# Side-chain changes in a minibinder against a PAS fold protein

The target was a PAS fold domain-containing protein from Alphaproteobacteria.

Target sequence: MARFRAEIAPSSRPSLLIDPQPGLPIAEVNAPYEAVCGLDRKALIGQPLFLLFPDNPDDPIADGVSHLYASLKKAAESGRPHAMEVQRYDVRDGDGRFVERYWRPLNTPLTDGFGRVVFLLHQVDEVTDEVLGGKGAG

Starting binder sequence: MSKEEFKKKWDLQYVSYQAIQFIEALEEIEENGDSAEKIKNTAEKIKKLLEKFLPDDAEEFVENADGDIESIQKFLIKLLAKLEKLIKQ

Modelled complex:
Amino acid sequence: MARFRAEIAPSSRPSLLIDPQPGLPIAEVNAPYEAVCGLDRKALIGQPLFLLFPDNPDDPIADGVSHLYASLKKAAESGRPHAMEVQRYDVRDGDGRFVERYWRPLNTPLTDGFGRVVFLLHQVDEVTDEVLGGKGAG
Amino acid sequence: MSKEEFKKKWDLQYVSYQAIQFIEALEEIEENGDSAEKIKNTAEKIKKLLEKFLPDDAEEFVENADGDIESIQKFLIKLLAKLEKLIKQ
């Protein structure tokens, strides 16, 4: 919906709108999210979230995908926001290498005038420096 | 479609995309000439995913995909075809 897109575009917080149908395709993205994930809007819109952002295959204990999926389900099913604990979720850099990253996500169901969940708002703050003890690294 | 069927299709589609990612990971392992350890780690991740969402398929995986990269790949391709049919229903 146009109103939900207008809400995330000016936000400084990295944000996705996710369509809550099977496959969880990305409906919208803002500039802060493009900056933290290294992909632009054209590469993101319409793509299934969990095809774009796999777990690091070289990390035998990576579980960011499963935690994110469980949180999105919980938000959609409950109709209530779900704040995730800090998540390790490695992302690819410009060379395609996975880089260790830590995130504080919040997943919020957005409803229409009939109380139906029409989007999942996924917002993240990167907290890698806080987790790795890099005070002032920036 | 009922609410329960719709929620089930969420899980089926999620598993389908994870299976695609595992196929791609296995292809990378083959290209790099990489180790039995990486194959074993991938198989364990597949088992955990199936135990959570498709426990009958987890049993089939353990029985038929015994750490051999070809058997795991064949299992995943067969699984994708099954999931596509179930999602389409």

All structures and effects were obtained by computation, and none was measured experimentally.

## 1. Gln21Glu + Glu28Asn

In the binder's first helix, Gln21 hydrogen-bonded to the backbone of target Leu51 and lay against Pro54, while Glu28 grazed Pro57. The variant was predicted to be a far worse binder and was discarded. No reliable complex was modelled. Glutamate cannot donate a hydrogen bond to a backbone carbonyl, a possible cause, although the two changes were not separated.

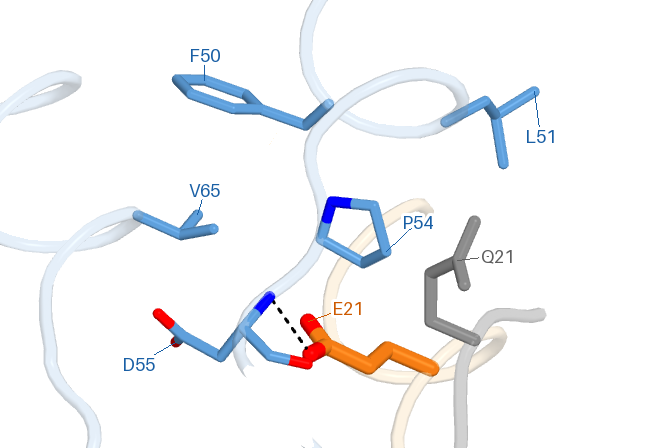
Gln21Glu near target Phe50, Leu51 and Pro54, with the old side chain gray, the new one orange and target residues blue. Throughout, dashed lines are the polar contacts of just the one model drawn; some don't hold up in repeat predictions, and the text doesn't count them.

## 2. Phe6Tyr + Tyr17Asp

In the same helix, Phe6 rested on target Gln21 and Pro22, and Tyr17 covered target Gly23, Pro48 and Leu51. Introducing both changes gave tighter predicted binding, and the variant became the parent sequence. Tyr6 hydrogen-bonded to the backbone of target Pro20, as binder Trp10 ceased to, and Asp17 touched only Leu51. With one bond exchanged for another and some packing lost, the contacts did not readily explain the gain.

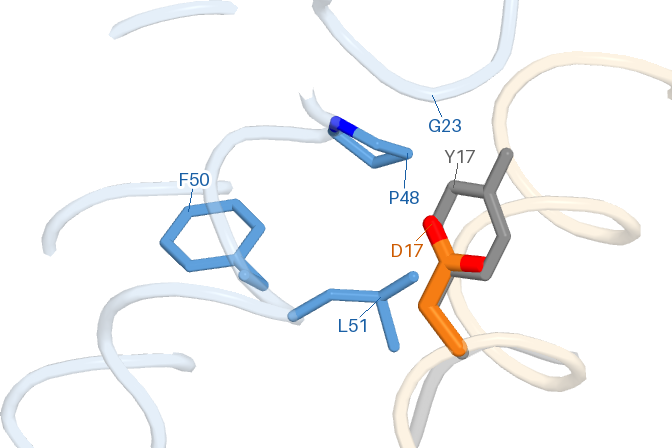
Tyr17Asp beside target Gly23, Pro48, Phe50 and Leu51.

## 3. Gln13Phe + Gln18Trp

Binder Gln13 lay against target Pro22 and Gly23, and binder Gln18 brushed Phe50 and Val65. The predicted result was much worse binding, so the parent sequence was kept. The variant had no dependable docked structure. One or both rings may have been too bulky for the space along this face of the first helix.

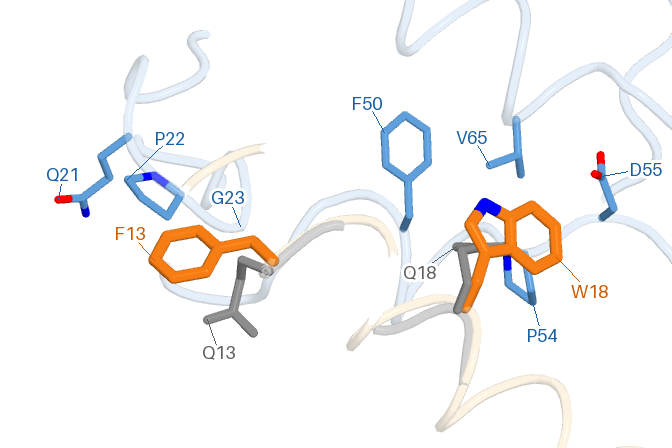
Gln13Phe + Gln18Trp laid onto the parent's pose, near target Pro22, Gly23, Phe50 and Val65.

## 4. Tyr14Arg + Gln18Glu

Binder Tyr14 sat on a hydrophobic patch formed by target Phe50, Val65 and Tyr69, with binder Gln18 at its rim. Following these changes, the complex was predicted to be far less stable, and both were dropped. No convincing binding mode emerged. Bringing charged groups against a nonpolar surface probably cost hydration without offering them a partner on the target.

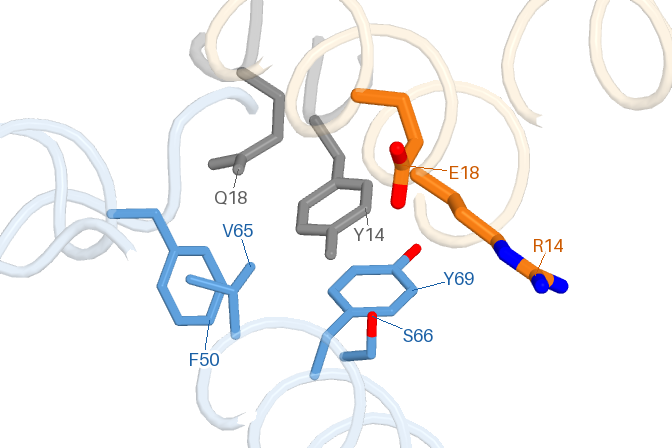
Tyr14Arg + Gln18Glu beside target Phe50, Val65, Ser66 and Tyr69.

## 5. Tyr6Phe + Gln21His

Binder Tyr6 bonded to the backbone of target Pro20 and touched Pro22; binder Gln21 bonded to the Leu51 backbone and touched Leu51 and Pro54. This pair was predicted to be about neutral and was not adopted. His21 bonded to the backbones of both Phe50 and Leu51. Phe6 lacked the Pro20 bond, but binder Trp10 regained it, while binder Lys38 lost its salt bridge to Asp58. Gains and losses may have balanced.

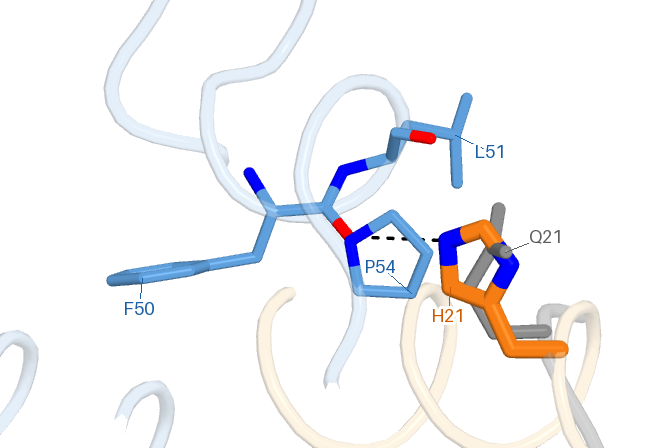
Gln21His beside target Phe50, Leu51 and Pro54.

## 6. Asp11Met + Tyr14Thr

In the first helix, Asp11 hydrogen-bonded to target Tyr69 and formed a salt bridge with Lys73, while Tyr14 covered Phe50, Val65 and Tyr69. With both replaced, predicted binding was far looser, and the parent sequence remained. The variant could not be placed on the target with confidence. Losing a charge pair and an aromatic contact together may have left too little grip around Tyr69.

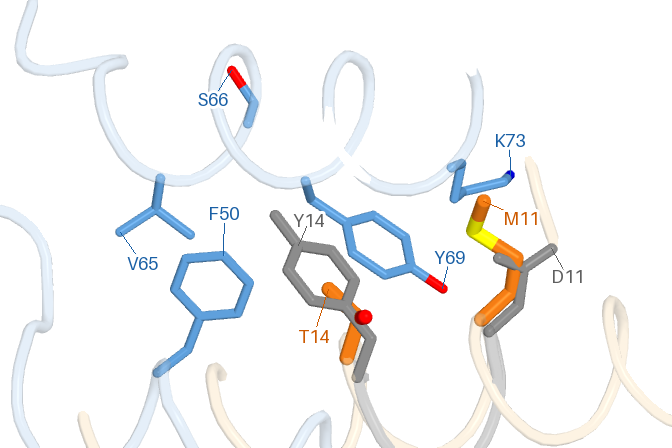
Asp11Met + Tyr14Thr laid onto the parent's pose, near target Phe50, Val65, Tyr69 and Lys73.

## 7. Lys7Phe + Gln21Asn

Binder Lys7 formed a salt bridge with target Glu77, and binder Gln21 bonded to the Leu51 backbone. The pair was predicted to improve binding and was carried forward into the parent sequence. Phe7 lay across Lys73, Ala76 and Glu77 on a target helix, and the shorter Asn21 bonded to the Phe50 backbone while still touching Pro54. Nonpolar packing in place of a salt bridge, the shifted hydrogen bond, or both could have helped.

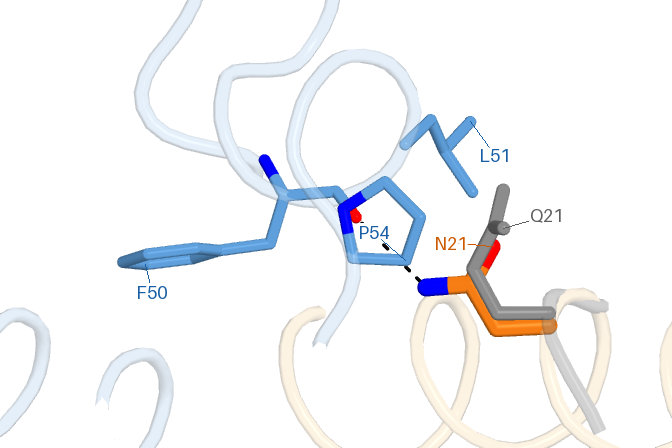
Gln21Asn beside target Phe50, Leu51 and Pro54.

## 8. Thr42Met + Ile87Val

Neither Thr42, in the binder's second helix, nor Ile87, in its fourth, made lasting contact with the target. Following these changes, the modelled complex was about equally stable, and the parent sequence was retained. The new side chains also stayed clear of the target, which probably explained the lack of effect.

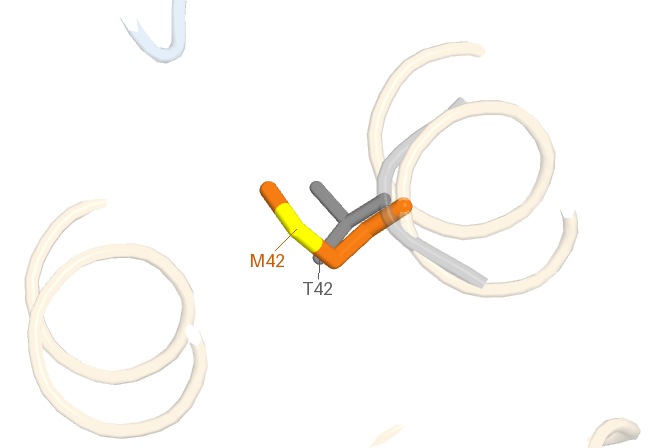
Thr42Met, with no target residue close enough to be drawn.

## 9. Glu28Asp + Phe53Leu

Binder Glu28 had no persistent partner on the target, whereas Phe53, in the second helix, touched target Tyr69. These changes were computed to be roughly neutral and were not kept. Neither new residue engaged the target, suggesting that the Phe53 contact was a minor one.

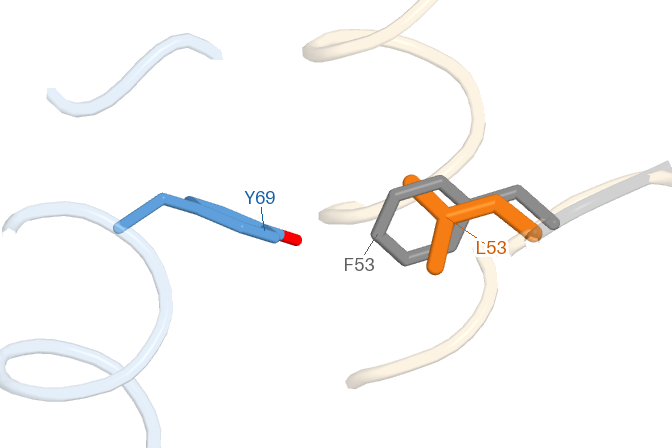
Phe53Leu near target Tyr69.

## 10. Trp10Gln + Lys38Glu

Binder Trp10 nestled among target Pro20, Gln21, Pro22, Leu24, Tyr69, Lys73 and Ala76, and Lys38, in the second helix, paired with target Asp58. Introducing the changes loosened predicted binding, so they were rejected. Gln10 bonded to the Pro20 backbone but packed only against Leu24 and Tyr69, and Glu38 placed a negative charge near Asp58. Lost burial and charge repulsion were both plausible causes.

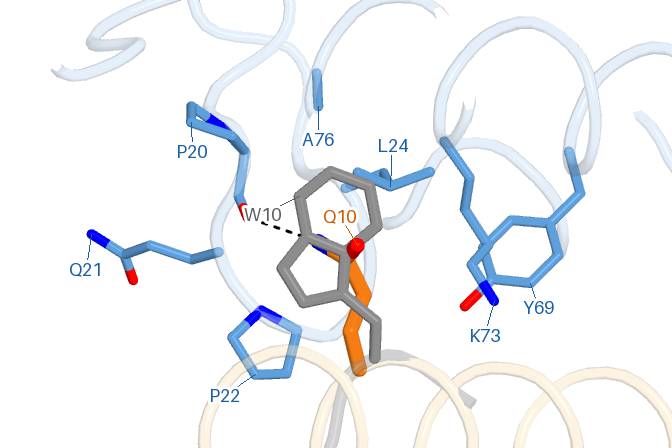
Trp10Gln among target Pro20, Gln21, Pro22, Leu24, Tyr69, Lys73 and Ala76.

## 11. Tyr14Thr + Asp17Phe

Binder Tyr14 contacted target Phe50, Val65 and Tyr69, and binder Asp17 touched Leu51. Predicted binding was essentially unchanged, and the parent sequence stood. Thr14 reached only Tyr69, but Phe17 spread over Gly23, Pro48 and Leu51. Binder Gln18 also gained contact with Val65, and binder Lys52 bonded to Ser66. These additions may have offset the missing ring. Alternatively, Asp11Met may have been the main liability in step 6, which shared Tyr14Thr.

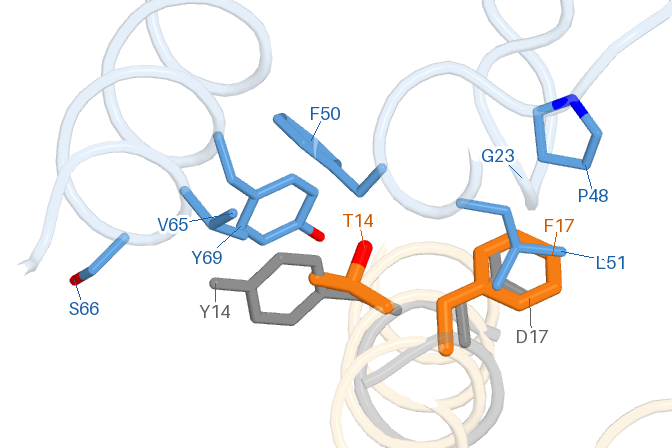
Tyr14Thr + Asp17Phe near target Gly23, Pro48, Phe50, Leu51, Val65 and Tyr69.

## 12. Gln13Thr + Asn41Asp

Binder Gln13 touched target Pro22 and Gly23, and Asn41, in the second helix, touched target Pro60. Following the changes, predicted stability was about the same, and neither was adopted. Thr13 kept the Pro22 contact and Asp41 stayed against Pro60. Position 13 thus appeared to accept a smaller side chain, in contrast to the ring tried in step 3.

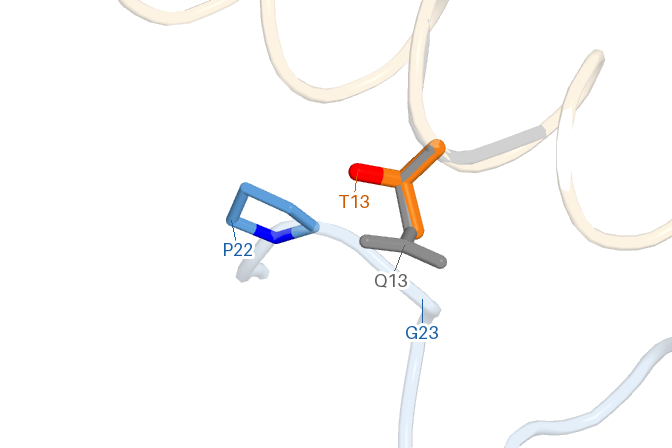
Gln13Thr beside target Pro22 and Gly23.

## 13. Tyr6Lys + Phe7Leu

Near the start of the first helix, Tyr6 bonded to the backbone of target Pro20, and Phe7 covered target Lys73, Ala76 and Glu77. The variant was expected to be a comparable binder and did not replace the parent sequence. Lys6 made no sustained contact, and Leu7 touched only Glu77. As in step 5, the Tyr6 hydrogen bond seemed dispensable.

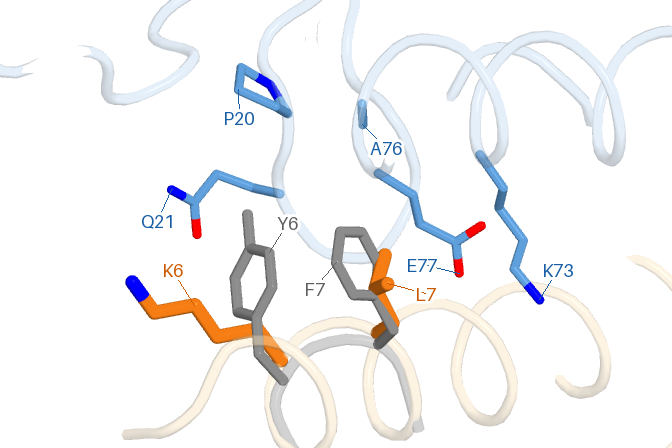
Tyr6Lys + Phe7Leu near target Pro20, Gln21, Lys73, Ala76 and Glu77.

## 14. Phe7Tyr + Asp11Val

Binder Phe7 lay on target Lys73, Ala76 and Glu77, while binder Asp11 engaged Tyr69 and Lys73. Introducing this pair gave looser predicted binding, and it was discarded. Tyr7 kept the same partners. Val11 retained a main-chain bond to Tyr69 but lost the side-chain bond and the salt bridge, and binder Trp10 also lost contact with Tyr69. Removal of the carboxylate was the likelier cause, consistent with step 6, though it was never tested alone.

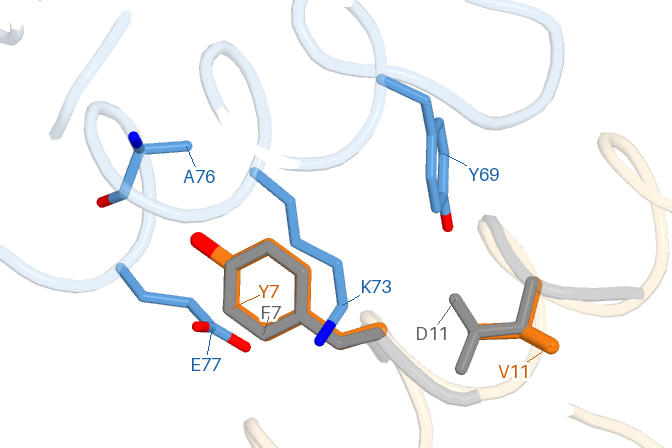
Phe7Tyr + Asp11Val beside target Tyr69, Lys73, Ala76 and Glu77.

## 15. Tyr14Phe + Glu84Gln

Binder Tyr14 occupied the patch of target Phe50, Val65 and Tyr69; Glu84, in the fourth helix, had no stable target contact. There was little change in predicted binding, and the parent sequence was kept. Phe14 preserved the packing, Gln84 remained unengaged, and binder Lys45 gained a bond to the backbone of target Asn56. The tyrosine hydroxyl apparently contributed little.

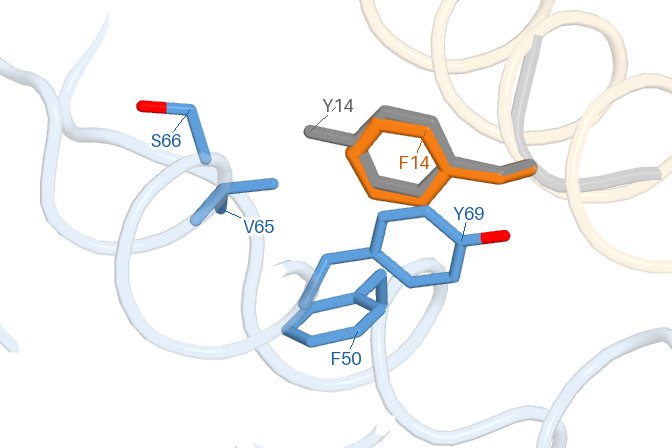
Tyr14Phe beside target Phe50, Val65, Ser66 and Tyr69.

## 16. Phe7Leu + Glu28Ser

Binder Phe7 spanned target Lys73, Ala76 and Glu77, whereas binder Glu28 made no lasting contact. Following the changes, the computed complex was about equally stable, so they were not retained. Leu7 again touched only Glu77, and Ser28 stayed off the target. Together with step 13, this suggested that the wider reach of the ring was not essential.

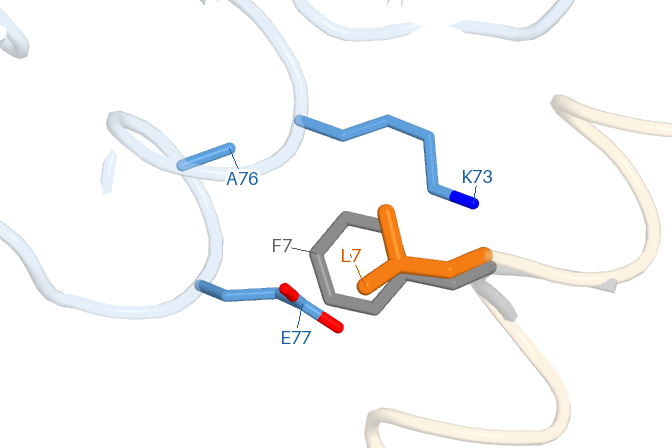
Phe7Leu beside target Lys73, Ala76 and Glu77.

## Final design and target preferences

The best design came from step 7 and carried Phe6Tyr + Lys7Phe + Tyr17Asp + Gln21Asn. It was predicted to bind far better than the starting design, with a confidently modelled interface.

Final binder sequence: MSKEEYFKKWDLQYVSDQAINFIEALEEIEENGDSAEKIKNTAEKIKKLLEKFLPDDAEEFVENADGDIESIQKFLIKLLAKLEKLIKQ

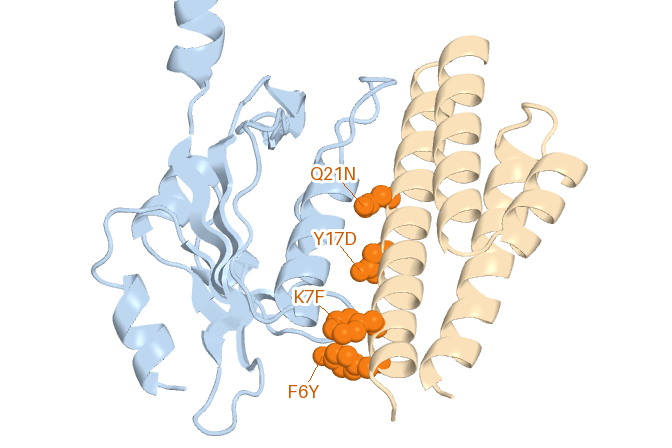
The final complex, with the target pale blue, the binder pale orange and side chains that differ from the start shown as orange spheres.

The predictions favored an interface carried by the binder's first helix, although paired changes made every single-residue assignment an inference. Its core was Trp10, filling the space between the target's Pro20–Leu24 loop and the helix bearing Tyr69, and Asp11, whose carboxylate engaged target Tyr69 and Lys73. Binder position 14 suited an aromatic ring over target Phe50 and Val65, with threonine tolerated alongside Phe17. Position 21 suited an uncharged hydrogen-bond donor facing the backbone of target Phe50 and Leu51, and position 7 accepted phenylalanine or leucine near target Glu77. Binder positions 6, 17 and 53 were more permissive.

Predicted binding suffered in variants that shrank Trp10 while making position 38 acidic near target Asp58, or that made position 11 hydrophobic. Also disfavored were large rings at binder positions 13 and 18 together, charges at 14 and 18 together, and glutamate at 21 combined with Glu28Asn.